Minibinder designs against a Gluconacetobacter DUF2147 domain-containing protein

Target sequence: MHDRTHRRAGMTSPPRGQRRGWRPLAALAALGLLAGTPHPAAAAQTVGGRDASPVLGQWETRQHDGVFEIKPCGGELCGRLIGMRYTGEIPRARDGGSECGLLMLTGFVPDEDDAARWNGHILDPDSGKVYQAQIWSPRDGVLKLRGYVGIPLFGETHTWTRYGGTIGARCQMP

Starting binder: NSDEKDLEFFIMLLKKAVEIAEQFEDVGRKREEAARNGASEDELGKIGDAYEDAAEDTGLLVLYSTLFVIYLYEKAKRQ

Modelled complex:
């Protein structure tokens, strides 16, 4: 269970088309009755005047060794390392502090030209360096993060996928 | 000087273009290997990610190369 975070996340569609066998139209009349009740709106998570929902939540690295959680933070987005795969002592940043819960993504605001993109910064905890960064979700379940210095051209893009697993004490991934 | 920095940037653009070409060749090689030997869903996903990243780099290269040519043209007009 703990090591299957990618095999079902975003890769297998629920069998929506498998409902072709659902035949009693009377159930649709009952559904009409339920439509008379207010639903809690699935809130678009607006941050800085833009819908942040596509990039919010828990994201696992492609190497399956880290999980980041991206949240609204005072009108911006920020992200913390909340899951790590390790044995022994908790991995530590260059300053000697625990990497568990470390604020690594900071100051993300909407891109002026591309409504799907957010610009901010990422901390490399091993070197202590802070890079410019851009994040976006090109499709459900996928997050791209490009880190760079100066112009984006000379950066590198990383792919993260939605994490649906558990996170144990001290950010331990299963 | 300014002209030396402009040449250095042009060289960096050319090096990036070569790097992108190598990324696409690597993706092609990995796709052939996957077709020949089979690949897990995760492995196919990583190959797709690499293709998308090379495409992102290509778009950025086109953009910054265009802006650089415009910059050089305007600079030459002032001289």
């Amino acid at each position: 269970m703990h090591d299957r975070t990618h095999r079902r996340a975003g890769m297998t569609s629920p069998p929506r088309g498998q409902r072709r066998g659902w035949r009693p139209l009377a159930a649709l009349a009952a559904l009409g009755l339920l439509a008379g009740t207010p639903h809690p709106a699935a809130a678009a998570q607006t941050v800085g005047g833009r819908d942040a929902s596509p990039v919010l939540g828990q994201w696992e690295t492609r190497q399956h060794d880290g999980v980041f959680e991206i949240k609204p933070c005072g009108g911006e987005l920020c992200g913390r390392l909340i899951g790590m795969r390790y044995t022994g002592e908790i991995p530590r940043a260059r300053d000697g502090g625990s990497e568990c819960g470390l604020l690594m993504l900071t100051g993300f605001v909407p891109d002026e030209d591309d409504a799907a993109r957010w610009n901010g910064h990422i901390l490399d905890p091993d070197s202590g360096k802070v890079y410019q960064a851009q994040i976006w979700s090109p499709r459900d379940g996928v997050l791209k993060l490009r880190g760079y210095v100066g112009i984006p051209l000379f950066g590198e893009t990383h792919t993260w996928t939605r994490y649906g697993g558990t996170i144990g004490a001290r950010c331990q991934m299963p | 000087n300014s002209d030396e920095k402009d040449l250095e940037f042009f060289i960096m653009l050319l090096k990036k273009a070569v790097e992108i070409a190598e990324q696409f060749e690597d993706v092609g090689r990995k796709r052939e290997e996957a077709a020949r030997n089979g690949a897990s869903e995760d492995e196919l996903g990583k190959i797709g990610d690499a293709y998308e990243d090379a495409a992102e780099d290509t778009g950025l290269l086109v953009l910054y190369s265009t802006l650089f040519v415009i910059y050089l043209y305007e600079k030459a007009k002032r001289q």

All structures and binding effects here were computed, not measured, and may be mistaken.

1. Design L13W/E41P/D53Y/L60R. Predicted outcome: a large loss of affinity. The variant could not be placed reliably on the target. In the parent (the best design so far, here the starting binder), D53 formed a salt bridge with target K144, and L60 lay against target R146, P152 and L153. Arginine at 60 may have been repelled by R146, and proline at 41 could have disturbed helix 2.

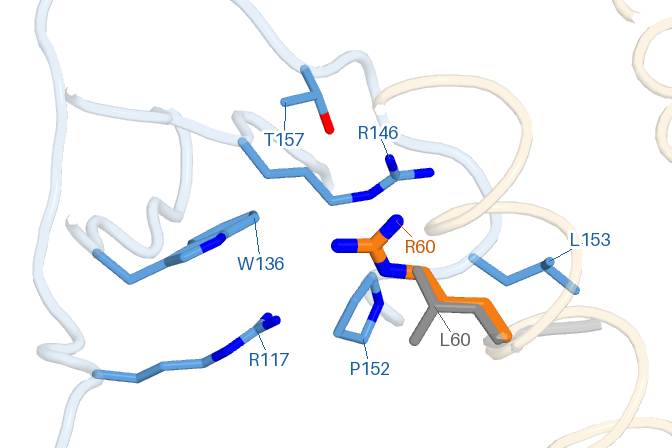
L60R overlaid on the parent's pose near target R146, P152 and L153, with the old side chain gray, the new one orange and target residues blue. Only one of the repeated predictions is pictured each time, with dashes for its possible hydrogen bonds; the text follows the consensus of the predictions, so the two can differ.

2. With E52G/E56Y/L60F/Y64R, the binder was predicted to bind far less tightly. No dependable pose emerged. The mutations removed the helix 2 acids that paired with target R139 and K144 (E52) and R117 (E56). They also put a charge where Y64 had covered the target's nonpolar I151, P152 and L153.

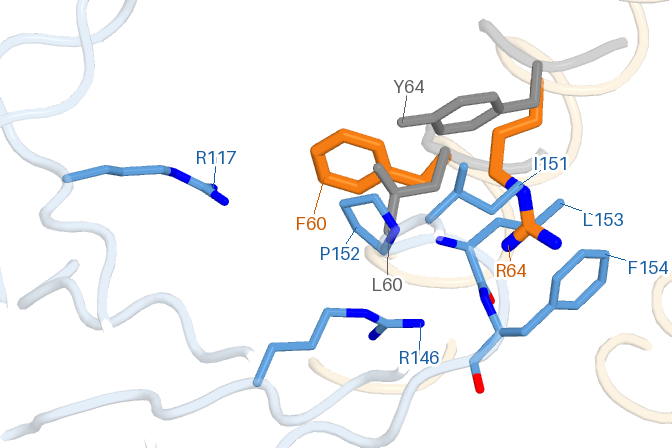
Y64R and L60F overlaid on the parent's pose near target R146, I151, P152 and L153.

3. Here M12R/R29K raised predicted binding, and this design became the parent. On helix 1, R12 rested against target F154 as methionine had, while position 29 made no lasting contact either way. Arginine can interact favorably with an aromatic ring, but the unchanged contacts left the gain unexplained.

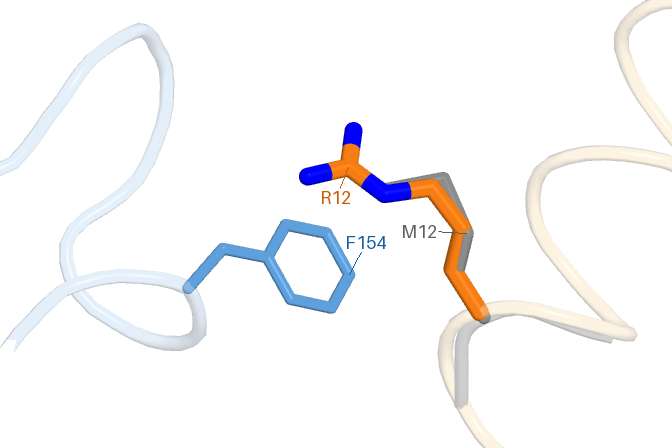
M12R beside target F154.

4. In modelled binding, the G45E/G48R/A55I/D57E variant was essentially unchanged, so the parent stayed. On helix 2, E45 gained a salt bridge to target R139, but R48 brought a positive charge against that same residue, perhaps cancelling the benefit. E57 preserved the aspartate's pairing with target R146, and I55 stayed clear of the target.

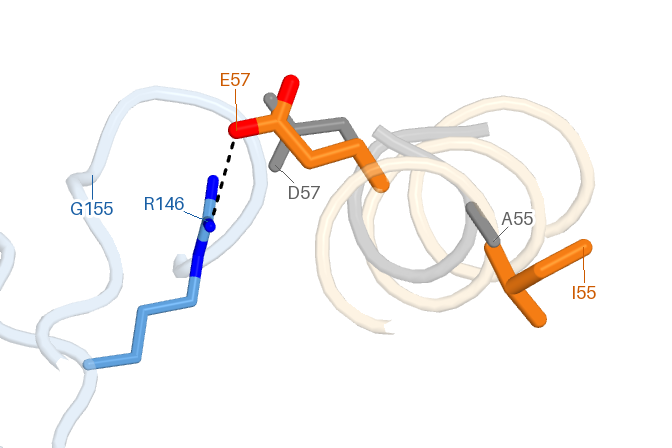
D57E and A55I with target R146 and G155.

5. The D26E/D42E variant was expected to bind about as tightly as the parent and was not kept. The pose shifted, and the longer E42 on helix 2 reached target H64 with a hydrogen bond that apparently added little. Position 26 remained outside the interface.

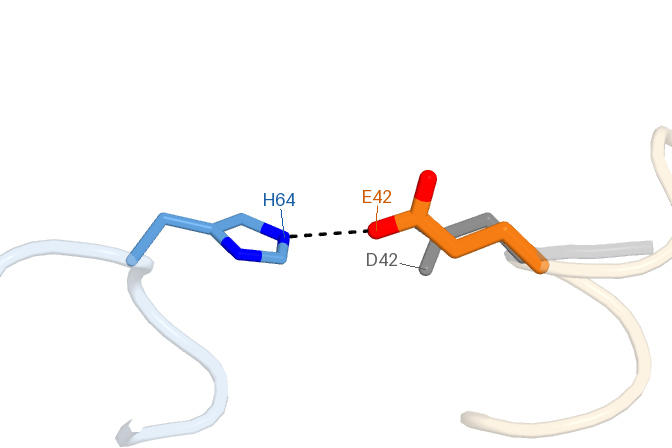
D42E beside target H64.

6. Predicted affinity following R12N/E52Y/D57S/L61I fell far below the parent's. The model found no reliable pose. E52 and D57 had paired with the target's basic R139, K144 and R146, which neutral side chains could not do in the same way. The mutations also altered R12 and L61, which had rested on target F154 and L153, respectively.

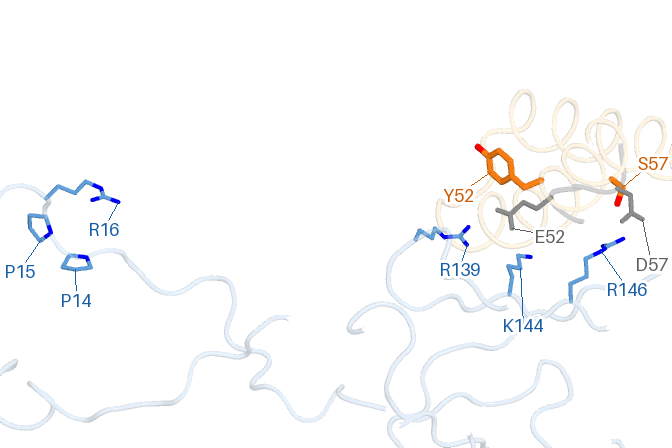
E52Y and D57S near target R139, K144 and R146.

7. Design R12Q/L13F/L44M/Y64L. Predicted outcome: a steep drop in affinity. In a shifted pose, Q12 still met target F154, F13 gained packing against target L153 and F154, and M44 made no lasting contact. L64, however, reached only L153, whereas tyrosine had also covered target I151 and P152. Extra bulk on helix 1 apparently could not replace that coverage.

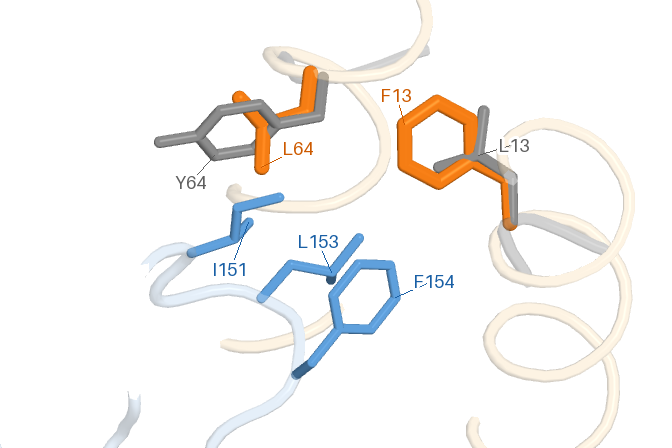
Y64L and L13F with target I151, L153 and F154.

8. With Q23K/V27I/D42E/D53N, the binder appeared in the model to bind more tightly, and it became the new parent. N53 traded a salt bridge to target K144 for hydrogen bonds to K144, T159 and the backbone of T157; an amide can both donate and accept, which suits this polar strand surface. K23 paired with target E156, and as the pose shifted, binder K16 bonded to the backbone of target L153 and G155. I27 made no contact, and E42's bond to target H64 had done little in design 5. N53 and K23 were therefore the likelier contributors, though neither was tested alone.

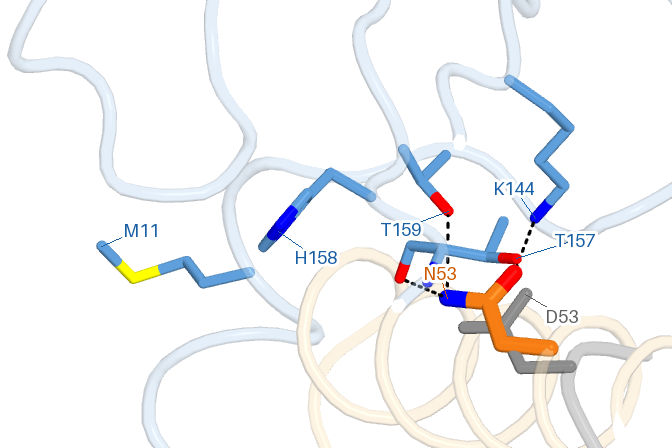
D53N with target K144, T157 and T159.

9. Here K16E/E19M/D57N/Y64V sharply lowered predicted binding. The binder's placement became uncertain. K16 had bonded to the target backbone and paired with target E156, so glutamate there probably replaced attraction with repulsion. D57's salt bridge to target R146 and the ring at binder position 64 were also removed. Any relief from taking the acidic E19 and D57 away from E156 was evidently insufficient.

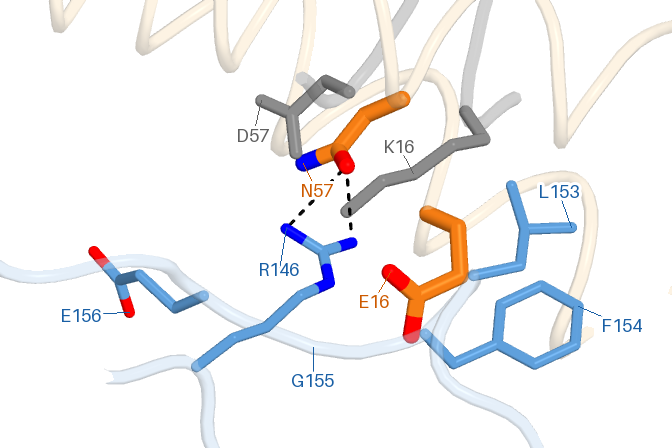
K16E and D57N near target R146, L153, G155 and E156.

10. The E56M/Y64D variant was badly impaired in predicted binding. The pose moved, and M56 kept its packing on target W136 but lost the salt bridge to target R117. D64 put a charge against target L153 and no longer covered I151 or P152. Either change could have been costly.

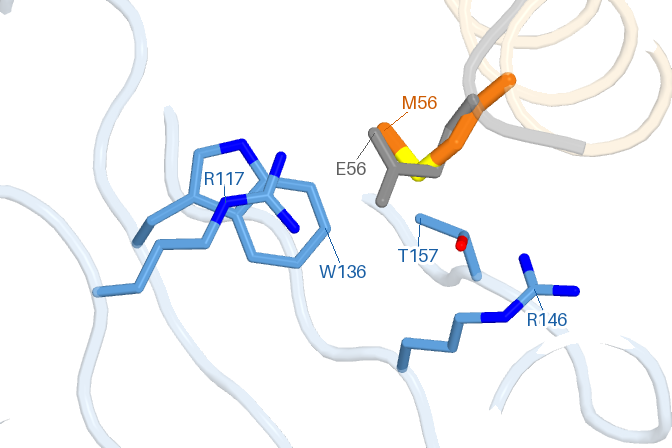
E56M near target R117 and W136.

11. The K23N/E42T/N53Q/E56W variant was expected to bind much less tightly than the parent. In an altered pose, N23 and T42 lost contact with target E156 and H64, respectively. Q53 still touched target T157 but made none of asparagine's hydrogen bonds, suggesting that amide length mattered. W56 lay against target R117, giving up both the salt bridge and the packing on target W136.

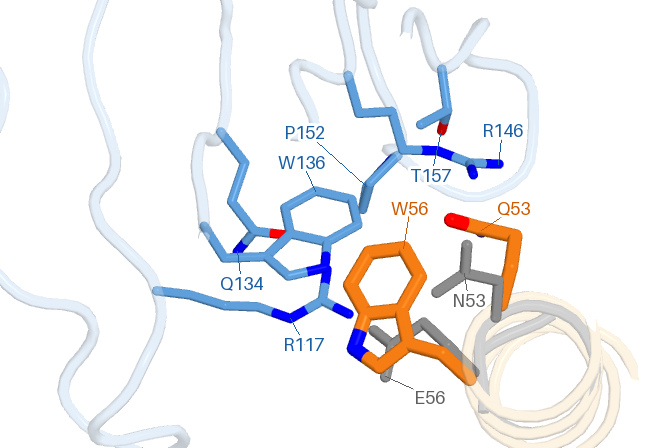
N53Q and E56W near target R117, W136 and T157.

12. Computed affinity following R12F/E52N/N53S/L60V decreased steeply. No trustworthy pose was obtained. N52 lacked the charge that had engaged target R139 and K144, and serine was probably too short to reproduce N53's hydrogen bonds. Valine likewise offered less reach toward target P152 and L153. How F12 met target F154 could not be judged.

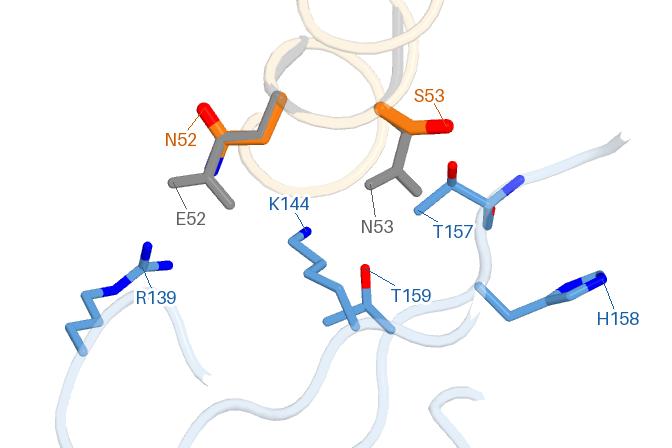
N53S and E52N overlaid on the parent's pose near target R139, K144, T157 and T159.

13. Design E42G/K46L. Predicted outcome: no real change in affinity. The parent was retained. G42 gave up the hydrogen bond to target H64, while L46 leaned on target R62 as lysine had. This part of helix 2 seemed tolerant, in line with design 5.

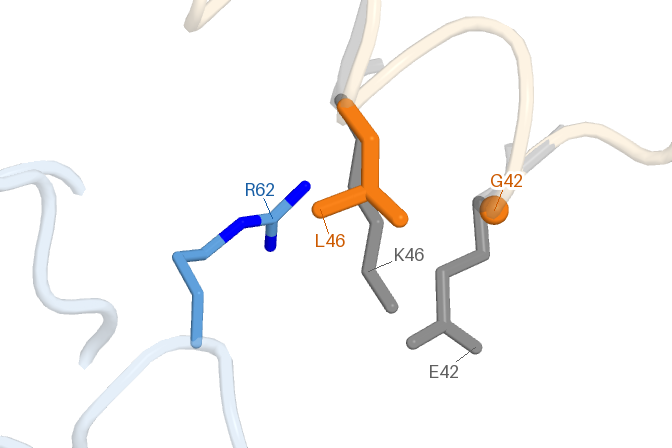
K46L and E42G with target R62.

14. With V18I/E42D, the binder was predicted to bind about as tightly as the parent, which stayed in place. The pose shifted and the shorter D42 no longer reached target H64, again suggesting a dispensable bond. Position 18 on helix 1 had no stable contact before or after.

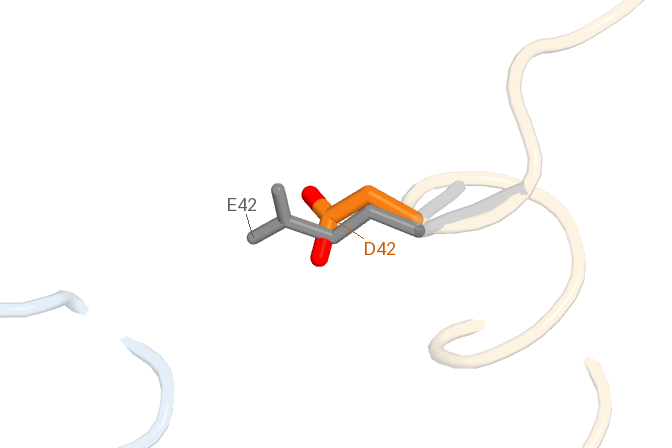
E42D, with no target residue close enough to be drawn.

15. Here R12I/K16L/D57Q/Y64K greatly reduced modelled binding. The variant had no well-defined pose. Leucine could not supply K16's bonds to the target backbone or E156, and glutamine lacked D57's charge opposite target R146. K64 introduced a charge where tyrosine had met a nonpolar loop, and I12 replaced the arginine resting on target F154.

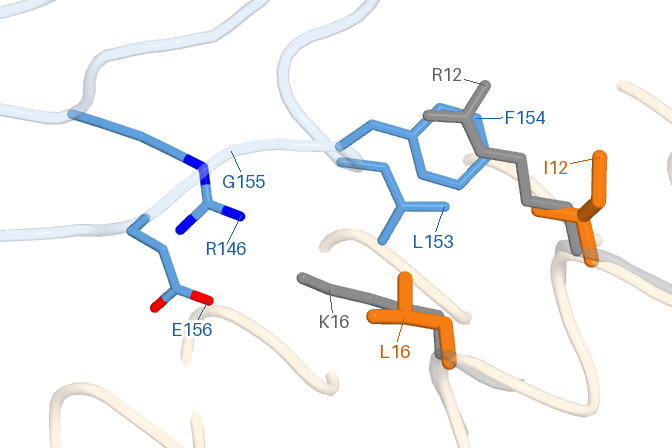
K16L and R12I overlaid on the parent's pose near target L153, F154, G155 and E156.

16. In predicted binding, the F9M/L13Y/K16M/K46D variant was impaired. In a shifted pose, M9 kept target F154 but lost I151, and D46 only grazed target R62. Y13 packed against target L153, and M16 against L153 and F154, but the lysine's backbone hydrogen bonds and its salt bridge to target E156 were gone. The added nonpolar contact apparently did not cover these losses.

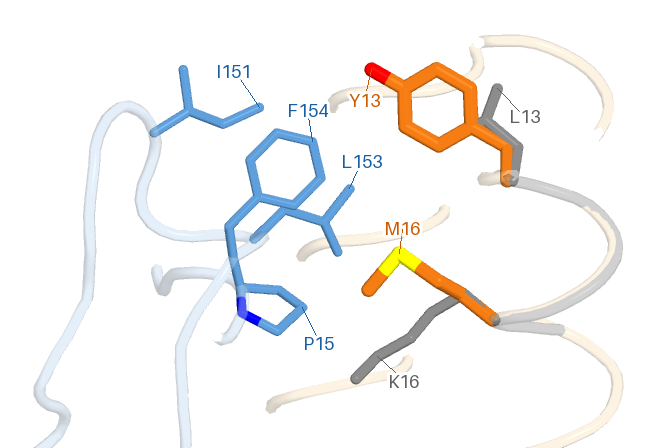
K16M and L13Y with target I151, L153 and F154.

17. The K29R/G45A/N53D/Y64W variant was expected to bind less tightly than the parent. The pose shifted, and D53 regained the salt bridge to target K144 but lost the hydrogen bonds to target T157 and T159. W64 covered target I151 and L153 but missed P152. Positions 29 and 45 made little or no contact throughout, so the loss probably came from 53, 64 or both.

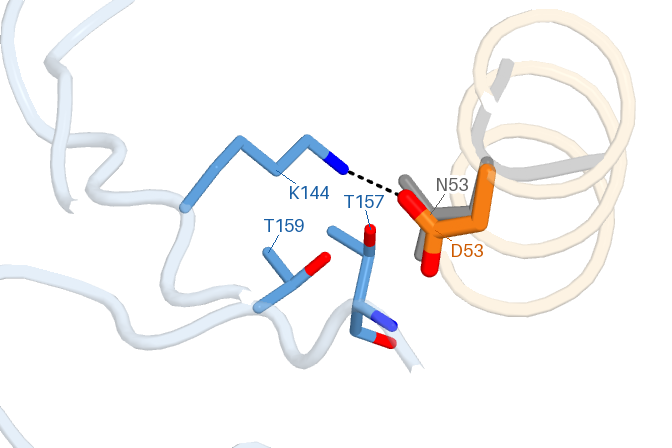
N53D with target K144, T157 and T159.

Design 8 was the best overall, carrying M12R/Q23K/V27I/R29K/D42E/D53N. It had a confidently modelled interface and was predicted to bind far better than the starting binder.

Final binder: NSDEKDLEFFIRLLKKAVEIAEKFEDIGKKREEAARNGASEEELGKIGDAYENAAEDTGLLVLYSTLFVIYLYEKAKRQ

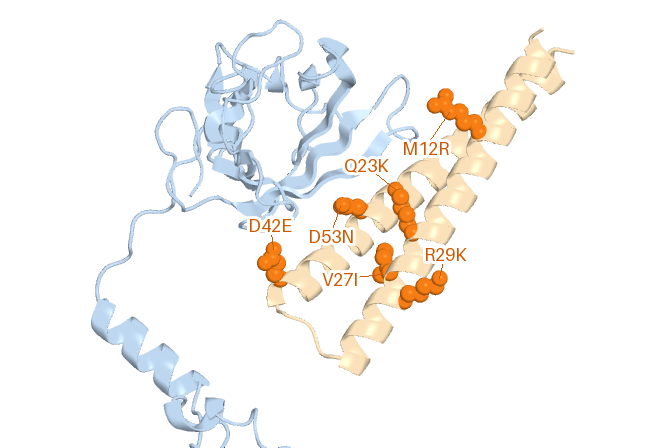
The final complex, with the target pale blue, the binder pale orange and side chains that differ from the start as orange spheres.

The predictions favored a binder that matched the target's basic, polar and nonpolar surfaces together, although mutations always came in groups, so single-position preferences remained inferences. Acids at binder positions 49, 52, 56 and 57 met the target's R62, R139, K144, R117 and R146. Asparagine at 53 suited target K144, T157 and T159, and lysines at 16 and 23 engaged target E156, with K16 also bonding to the nearby backbone. The target's loop from I151 to F154 was covered by binder F9, L60, L61 and Y64, with R12 resting on F154.

The predictions disfavored designs that neutralized those acids, replaced K16 or N53, or changed L60. Every design that replaced Y64 fared worse, whether with a charged, aliphatic or larger aromatic residue. Binder positions 42 and 46 tolerated some variation, and extra contact with target H64 brought no evident gain.